Client: The target is a bacterial cupin type-2 domain-containing protein. Where does my nanobody sit on it?

Target sequence: MHLETKNALDTLKLSRAPFAVLFEHGSLSVEIYKPVGEDLQQPHSRDEAYIVISGHGMFNNGGTQHPFVAGDFMFVAAGTEHRFETFSDDFSTWVLFYGPEGGENASH

Starting nanobody, numbered sequentially along its chain: QLQLVESGGGLVQAGGSMRLSCAASGTIYYHSIGWHRQAPGKQRELVAKIGVFFTFYDDSVKGRFTISRDNTKNTVYLQMNSLKVEDTAVYYCAAKLSRLYGLAYWGQGTQVTVSS

Predicted complex (target, then binder):
């Protein structure tokens, strides 16, 4: 499986949503995400990773804020409040969900 | 919210064919849409799913079932060929909520009965 970034982003022109589910295999789910205006997402029930395609901004992960740029990787544990607090108009990112409900924390 | 309605089920002889339809109340383009089935006394299992750049088939149906979608009609199809008695089940259509794993919009189900 190989998915070019341009083709992934083109799906958002058709979806009328800020995201689209592009690929799934086992527990892995791969999306493309391009929010407009505000990022109003809620905590996710699985572990999540972002790989920034384009743009820059400020990411809040569990109360810790950090600037981001294209190429950055961000991990968000299941159930963690997180939000792109600010982002440039050209912001877009890969989103990967994987693993079990509640995350892969082996201590539970 | 997205509503899903299955149709096309019924009685069919083993070796026969049947096409199920899943009509959605809104756009399905950005969803992962799946067919699940539940046989008597068994747990619901994923049969096939389709997204923008992928399809998946359970090993028990590979080569016999084909999932497809028509985005202009917001409809997903399951073409079932070479049907076997063990394919007898209630078939459910589901649209996955990618942001909340484990949550999905479900249809009411359609019965498929394969007689020997």
């Amino acid at each position: 499986m190989h998915l070019e970034t341009k083709n992934a982003l083109d799906t958002l022109k058709l979806s009328r949503a800020p995201f689209a589910v592009l690929f799934e295999h086992g527990s892995l789910s791969v999306e493309i995400y391009k929010p407009v205006g505000e990022d109003l997402q809620q905590p996710h029930s699985r572990d999540e990773a972002y790989i920034v395609i384009s743009g820059h901004g400020m990411f809040n992960n569990g109360g810790t804020q950090h600037p981001f740029v294209a190429g950055d990787f961000m991990f968000v544990a299941a159930g963690t409040e997180h939000r792109f607090e600010t982002f440039s108009d050209d912001f877009s990112t890969w989103v990967l969900f994987y693993g079990p409900e509640g995350g892969e924390n082996a201590s539970h | 919210q997205l509503q899903l309605v299955e149709s096309g089920g019924g009685l069919v002889q083993a070796g026969g064919s049947m096409r199920l339809s899943c009509a959605a109340s809104g756009t399905i383009y950005y969803h992962s849409i799946g067919w699940h089935r539940q046989a008597p006394g068994k747990q619901r299992e994923l049969v096939a799913k389709i997204g923008v750049f992928f399809t998946f088939y359970d090993d028990s149906v590979k080569g016999r079932f084909t999932i497809s979608r028509d985005n202009t009609k917001n409809t997903v199809y399951l073409q079932m060929n070479s049907l076997k008695v063990e394919d007898t089940a209630v078939y459910y259509c589901a649209a996955k909520l990618s942001r909340l794993y484990g949550l999905a919009y479900w249809g009411q189900g359609t019965q498929v009965t394969v007689s020997s």

Consultant: It covers a helix and neighbouring strands and loops. CDR1 and CDR2 lie around target Thr11, Leu22 and Glu24, while CDR3 reaches Phe19, Glu31 and His44. Every structure and binding effect here is a model's plausible estimate, not a measurement.

Client: With that nanobody as the parent sequence, what does Phe53→Ile/Phe54→Leu/Gly102→Leu do?

Consultant: Predicted binding is reduced. In CDR2, Phe53 rests against target Met1, Leu3, Thr11 and Leu22, and Phe54 against Leu22, Phe23 and Glu24; CDR3's Gly102 hardly makes contact. Smaller side chains may cover this surface poorly, but the variant cannot be placed reliably.

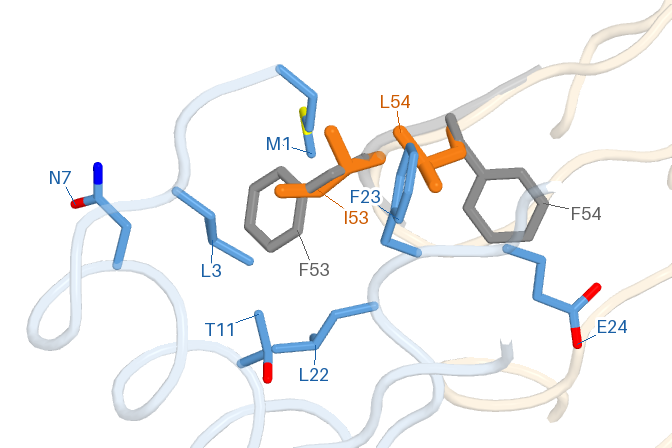
Phe53→Ile/Phe54→Leu overlaid on the parent's pose near target Leu3, Leu22 and Phe23, with old side chains gray, new ones orange and target residues blue. Throughout, dashed lines are the polar contacts of just the one model drawn; the text counts only contacts that most of the models share.

Client: And Phe53→Leu/Ser98→Leu?

Consultant: Predicted binding is essentially unchanged, so the parent stays. Binder Leu53 touches only target Leu22, while position 98 in CDR3 trades target Phe19 and a hydrogen bond to Glu31 for Arg46 and Phe97. The nanobody shifts, and new contacts, including binder Val52 against target Thr11, may offset the losses.

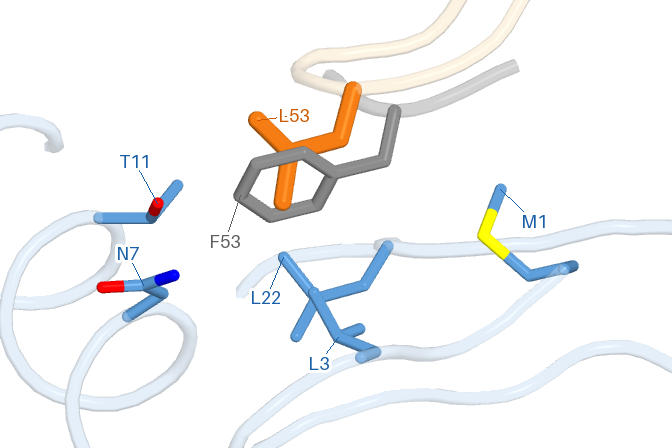
Phe53→Leu beside target Met1, Leu3, Thr11 and Leu22.

Client: What about Lys49→Arg/Ser98→Arg/Arg99→Leu?

Consultant: This variant is less likely to bind, by the model. In the parent, Lys49 of CDR2 forms a salt bridge with target Glu24, and Arg99 of CDR3 with Glu31 and Glu48. Leucine cannot pair with those acids, though without a dependable pose the cause is uncertain.

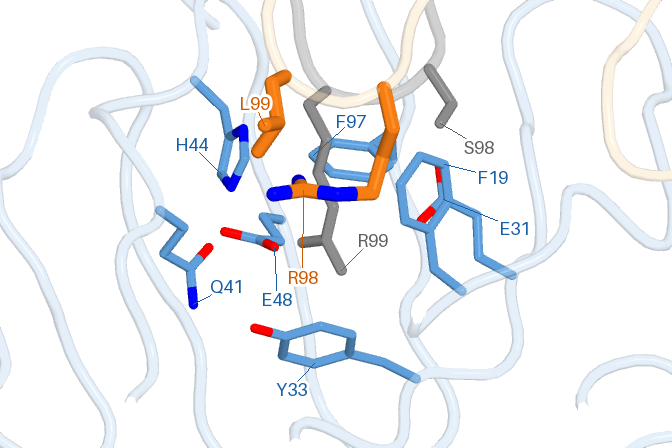
Ser98→Arg/Arg99→Leu overlaid on the parent's pose near target Glu31, His44 and Glu48.

Client: What does Phe53→Leu do alone?

Consultant: The predicted effect is negative, and no convincing pose emerges. Leucine probably cannot replace the ring's broad contact with target Met1, Leu3 and Leu22. This suggests that Ser98→Leu compensates for it in the earlier pair.

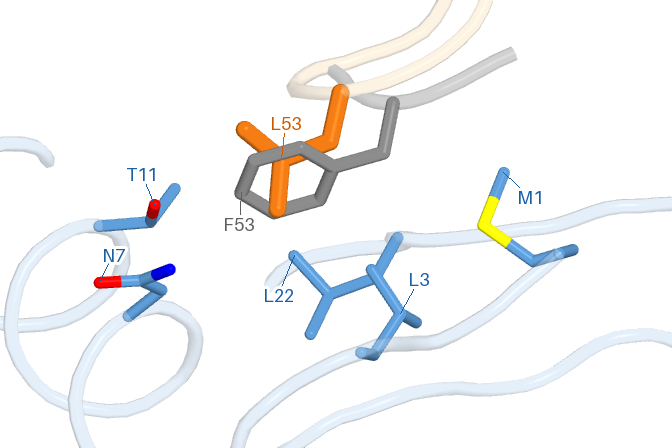
Phe53→Leu among target Met1, Leu3, Asn7 and Leu22.

Client: And Phe53→Tyr?

Consultant: Predicted binding is improved, and this becomes the parent sequence. Tyrosine keeps a ring against target Met1, Leu3 and Leu22 and gains a hydrogen bond to Thr11, although the backbone bond to Leu22 disappears. A ring with a hydroxyl seems to suit this hydrophobic patch with its polar rim.

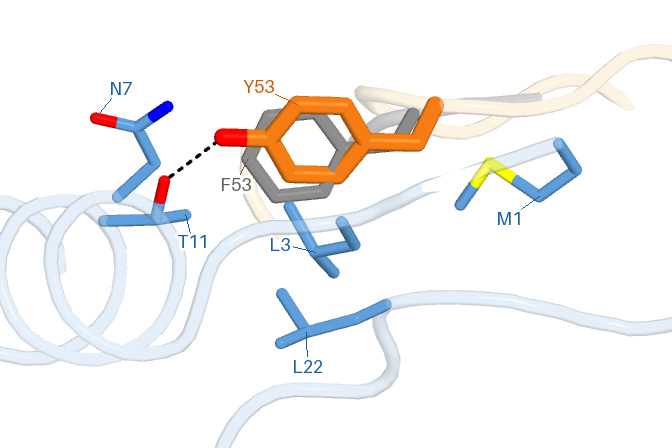
Phe53→Tyr beside target Met1, Leu3, Thr11 and Leu22.

Client: How does Phe54→Lys/Tyr101→Leu/Leu103→Phe fare?

Consultant: It brings a large predicted loss. In the current parent's CDR3, Tyr101 contacts target Phe19, Tyr33, Leu40 and Gln41, hydrogen bonding to Tyr33 and the Leu40 backbone; binder Leu103 also meets Phe19. Removing two interface rings may explain why the variant has no reliable placement.

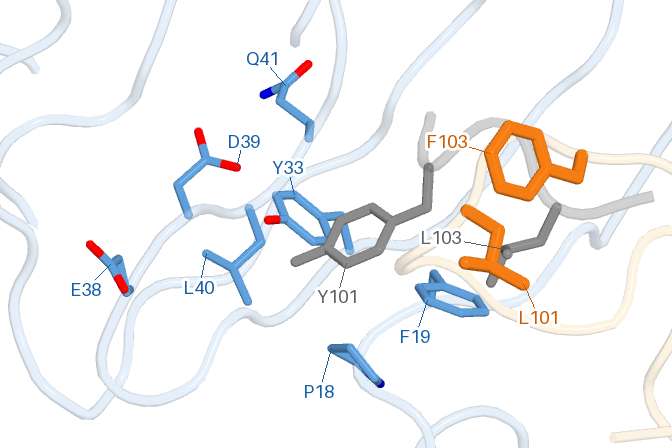
Tyr101→Leu/Leu103→Phe overlaid on the parent's pose near target Phe19, Tyr33 and Leu40.

Client: What about Phe54→Val/Ser98→Asn?

Consultant: Predicted binding is sharply reduced, and the pose is uncertain. Valine offers target Leu22 and Phe23 less surface, and asparagine may not reproduce serine's hydrogen bond to target Glu31. Either mutation could be responsible.

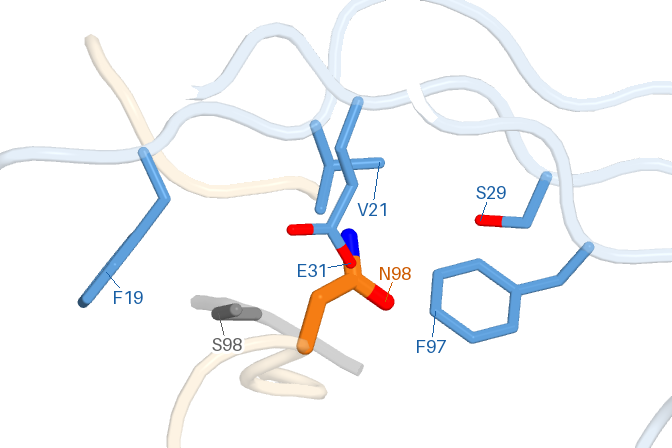
Ser98→Asn overlaid on the parent's pose near target Phe19 and Glu31.

Client: And Leu103→Thr?

Consultant: That is a predicted loss. Leucine leans on target Phe19, whereas the smaller, more polar threonine finds no lasting partner. Hydrogen bonds from binder Leu100 to target Glu31 and binder Tyr101 to target Leu40 also vanish, so Leu103 may help position the loop.

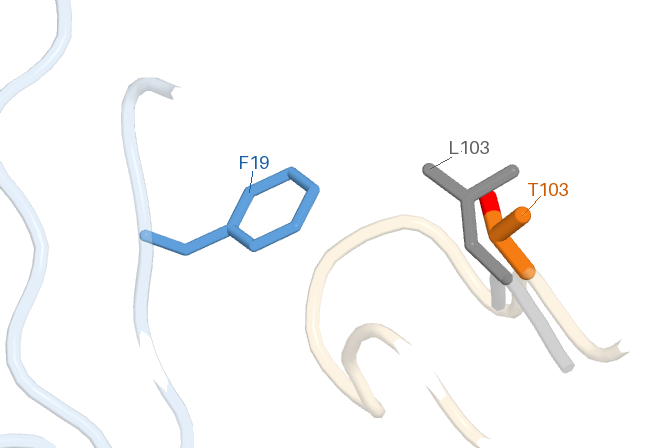
Leu103→Thr beside target Phe19.

Client: What happens with Leu100→His/Tyr101→Met/Leu103→Arg?

Consultant: The model finds it far less likely to bind and cannot settle on a pose. The parent's Leu100 sits among target Tyr33, Gln41, His44, Tyr50, Val95 and Phe97. Histidine may be too polar for that largely hydrophobic pocket, but the variant also removes Tyr101's hydroxyl and replaces Leu103 with a charged residue.

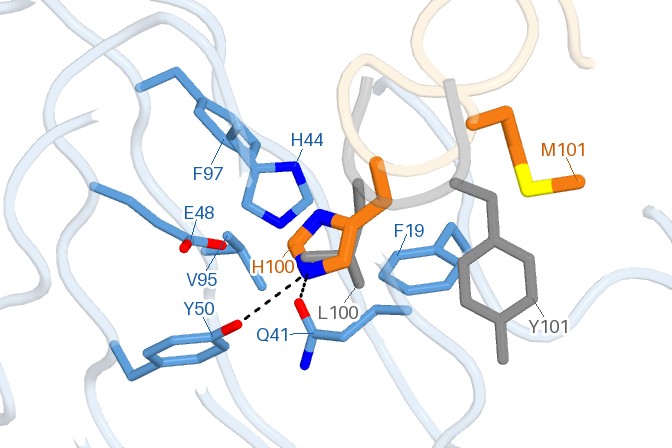
Leu100→His/Tyr101→Met near target Phe19, His44, Tyr50 and Phe97.

Client: And Tyr30→His/Arg99→Asn?

Consultant: The predicted effect is positive, and both mutations carry forward. In CDR1, His30 keeps contact with target Leu14 and Ser15 and adds hydrogen bonds to their backbones. Binder Arg99, by now salt-bridged to target Glu101, lies near the like-charged target Arg46; neutral Asn99 instead hydrogen bonds to target Ser29, Glu31 and Arg46. Relieved repulsion and added bonds may both help, but their shares cannot be separated.

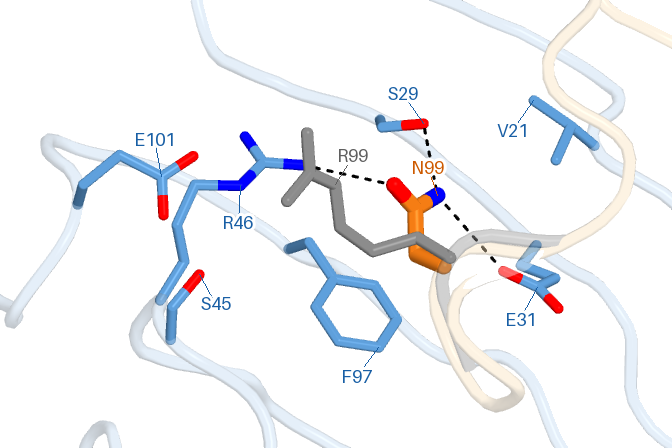
Arg99→Asn among target Ser29, Glu31, Arg46 and Phe97.

Client: How about His31→Met/Lys96→Arg/Leu97→Pro?

Consultant: It gives a predicted gain and becomes the parent sequence. In CDR3, Arg96 keeps the salt bridge to target Glu24 without lysine's closeness to target Arg46. Pro97 rests on target Phe19, which leucine only grazes, and may stiffen the loop. In CDR1, Met31 merely brushes target Val21, while binder His30 gains target Ala17 and Ala20. Binder Asn99 loses its bond to Arg46, and no single mutation can take the credit.

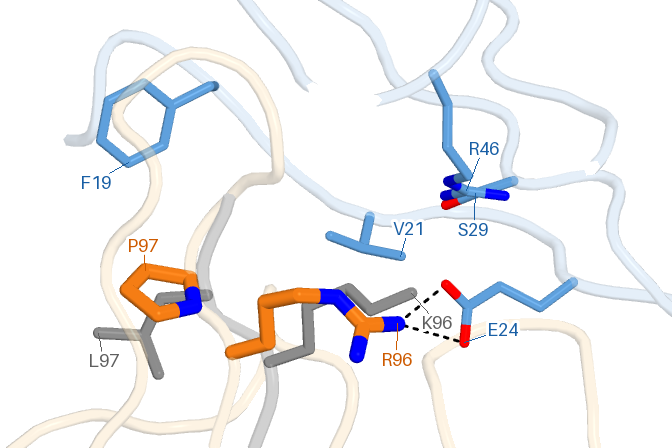
Lys96→Arg/Leu97→Pro near target Phe19, Glu24 and Arg46.

Client: What does Tyr29→Ser/Lys49→Thr/Tyr53→Arg do?

Consultant: Predicted binding falls steeply, leaving no trustworthy pose. The variant removes a CDR1 ring from target Thr11, gives up a salt bridge to Glu24, and offers a charge to hydrophobic Met1, Leu3 and Leu22. Any of these could contribute.

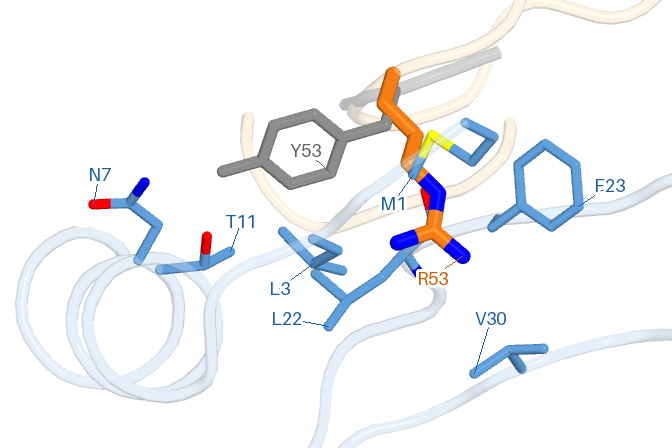
Tyr53→Arg overlaid on the parent's pose near target Met1, Leu3 and Leu22.

Client: And Ser32→Lys/Tyr53→Ile/Phe54→Arg?

Consultant: The predicted effect is strongly negative. Ser32 in CDR1 touches target Val21 and hydrogen bonds to Glu24, while both CDR2 rings meet target Leu22. Losing those rings is a plausible cause, though the variant's own contacts are unresolved.

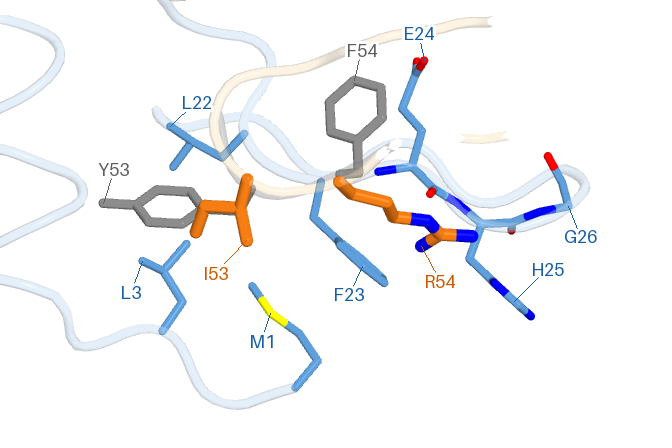
Tyr53→Ile/Phe54→Arg overlaid on the parent's pose near target Leu22, Phe23 and Glu24.

Client: What about His30→Val/Lys49→His/Pro97→Met?

Consultant: The predicted loss is large. Binder Val30 keeps most of histidine's contacts, and Met97 still meets target Phe19, but binder His49 scarcely reaches target Glu24. The missing salt bridge is the clearest suspect, although losing proline's rigidity may also matter.

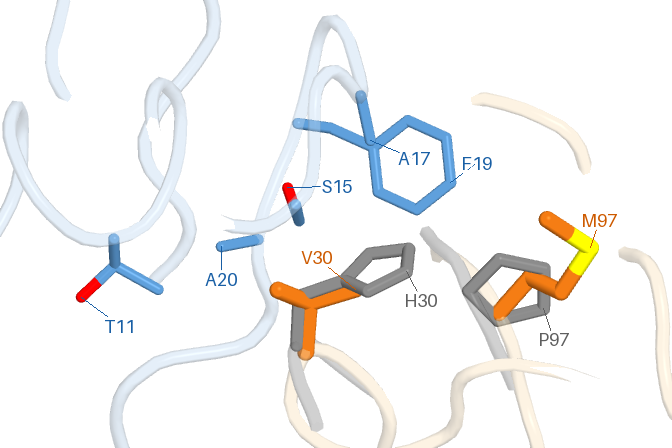
His30→Val/Pro97→Met near target Ser15, Phe19 and Ala20.

Client: How does Ser32→Asp/Phe54→Tyr/Ser98→Phe fare?

Consultant: It is much less likely to bind, by the model, which finds no secure placement. The two serines hydrogen bond to target Glu24 and Glu31; aspartate could repel the first, and phenylalanine cannot bond to the second. The effect of the added hydroxyl at binder position 54 remains unknown.

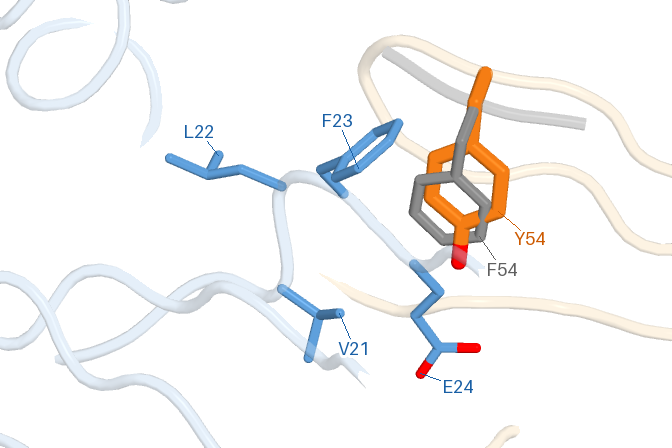
Phe54→Tyr beside target Val21, Leu22, Phe23 and Glu24.

Client: And Ser32→Arg?

Consultant: Predicted binding is about the same, so the parent stays. Arginine gains a salt bridge to target Glu24, but binder His30 loses target Ala20 and its backbone bond to Val21, and binder Leu100 loses target Tyr50. These changes appear to cancel.

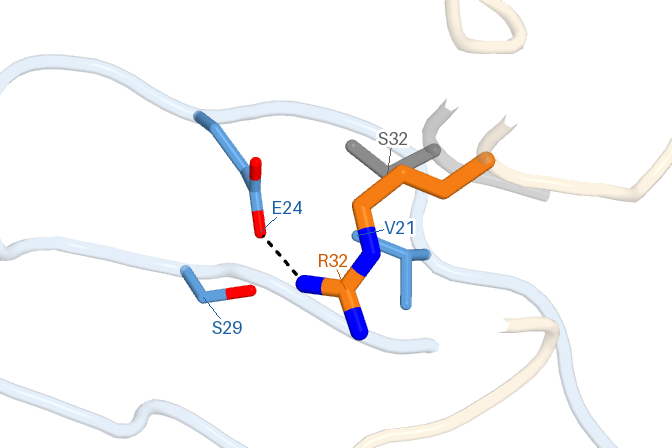
Ser32→Arg beside target Val21, Glu24 and Ser29.

Client: Which design comes out best?

Consultant: The one carrying Tyr30→His/His31→Met/Phe53→Tyr/Lys96→Arg/Leu97→Pro/Arg99→Asn. Its predicted binding is greatly improved over the start, with moderate confidence in the interface.

Final sequence: QLQLVESGGGLVQAGGSMRLSCAASGTIYHMSIGWHRQAPGKQRELVAKIGVYFTFYDDSVKGRFTISRDNTKNTVYLQMNSLKVEDTAVYYCAARPSNLYGLAYWGQGTQVTVSS

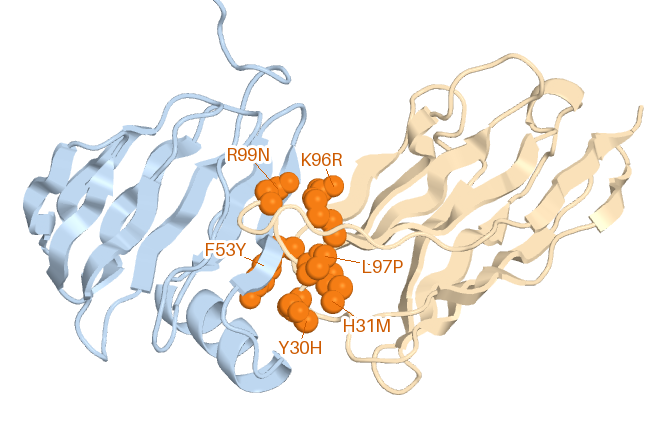
The final complex, with the target pale blue, the binder pale orange and side chains that differ from the start as orange spheres.

Client: What does this target want from a binder?

Consultant: The predictions favor aromatic rings at binder positions 53 and 54, around target Leu22. Tyrosine does best at 53, although its hydrogen bond to target Thr11 is absent from the final model. Target Glu24 is met by binder Lys49, Arg96 and Ser32, and binder His30 lies along target Ser15, Ala17 and Ala20.

In CDR3, they favor small, neutral hydrogen bonders, Ser98 and Asn99, facing target Glu31. Binder Leu100 fills the hydrophobic pocket, while Pro97, Tyr101 and Leu103 gather around target Phe19.

They argue against aliphatic or charged replacements for the interface rings, polar residues at binder positions 100 and 103, losing the Lys49 salt bridge, and positive charge near target Arg46. Only binder positions 32, 53 and 103 are mutated alone, so the other preferences are inferences from combined mutations.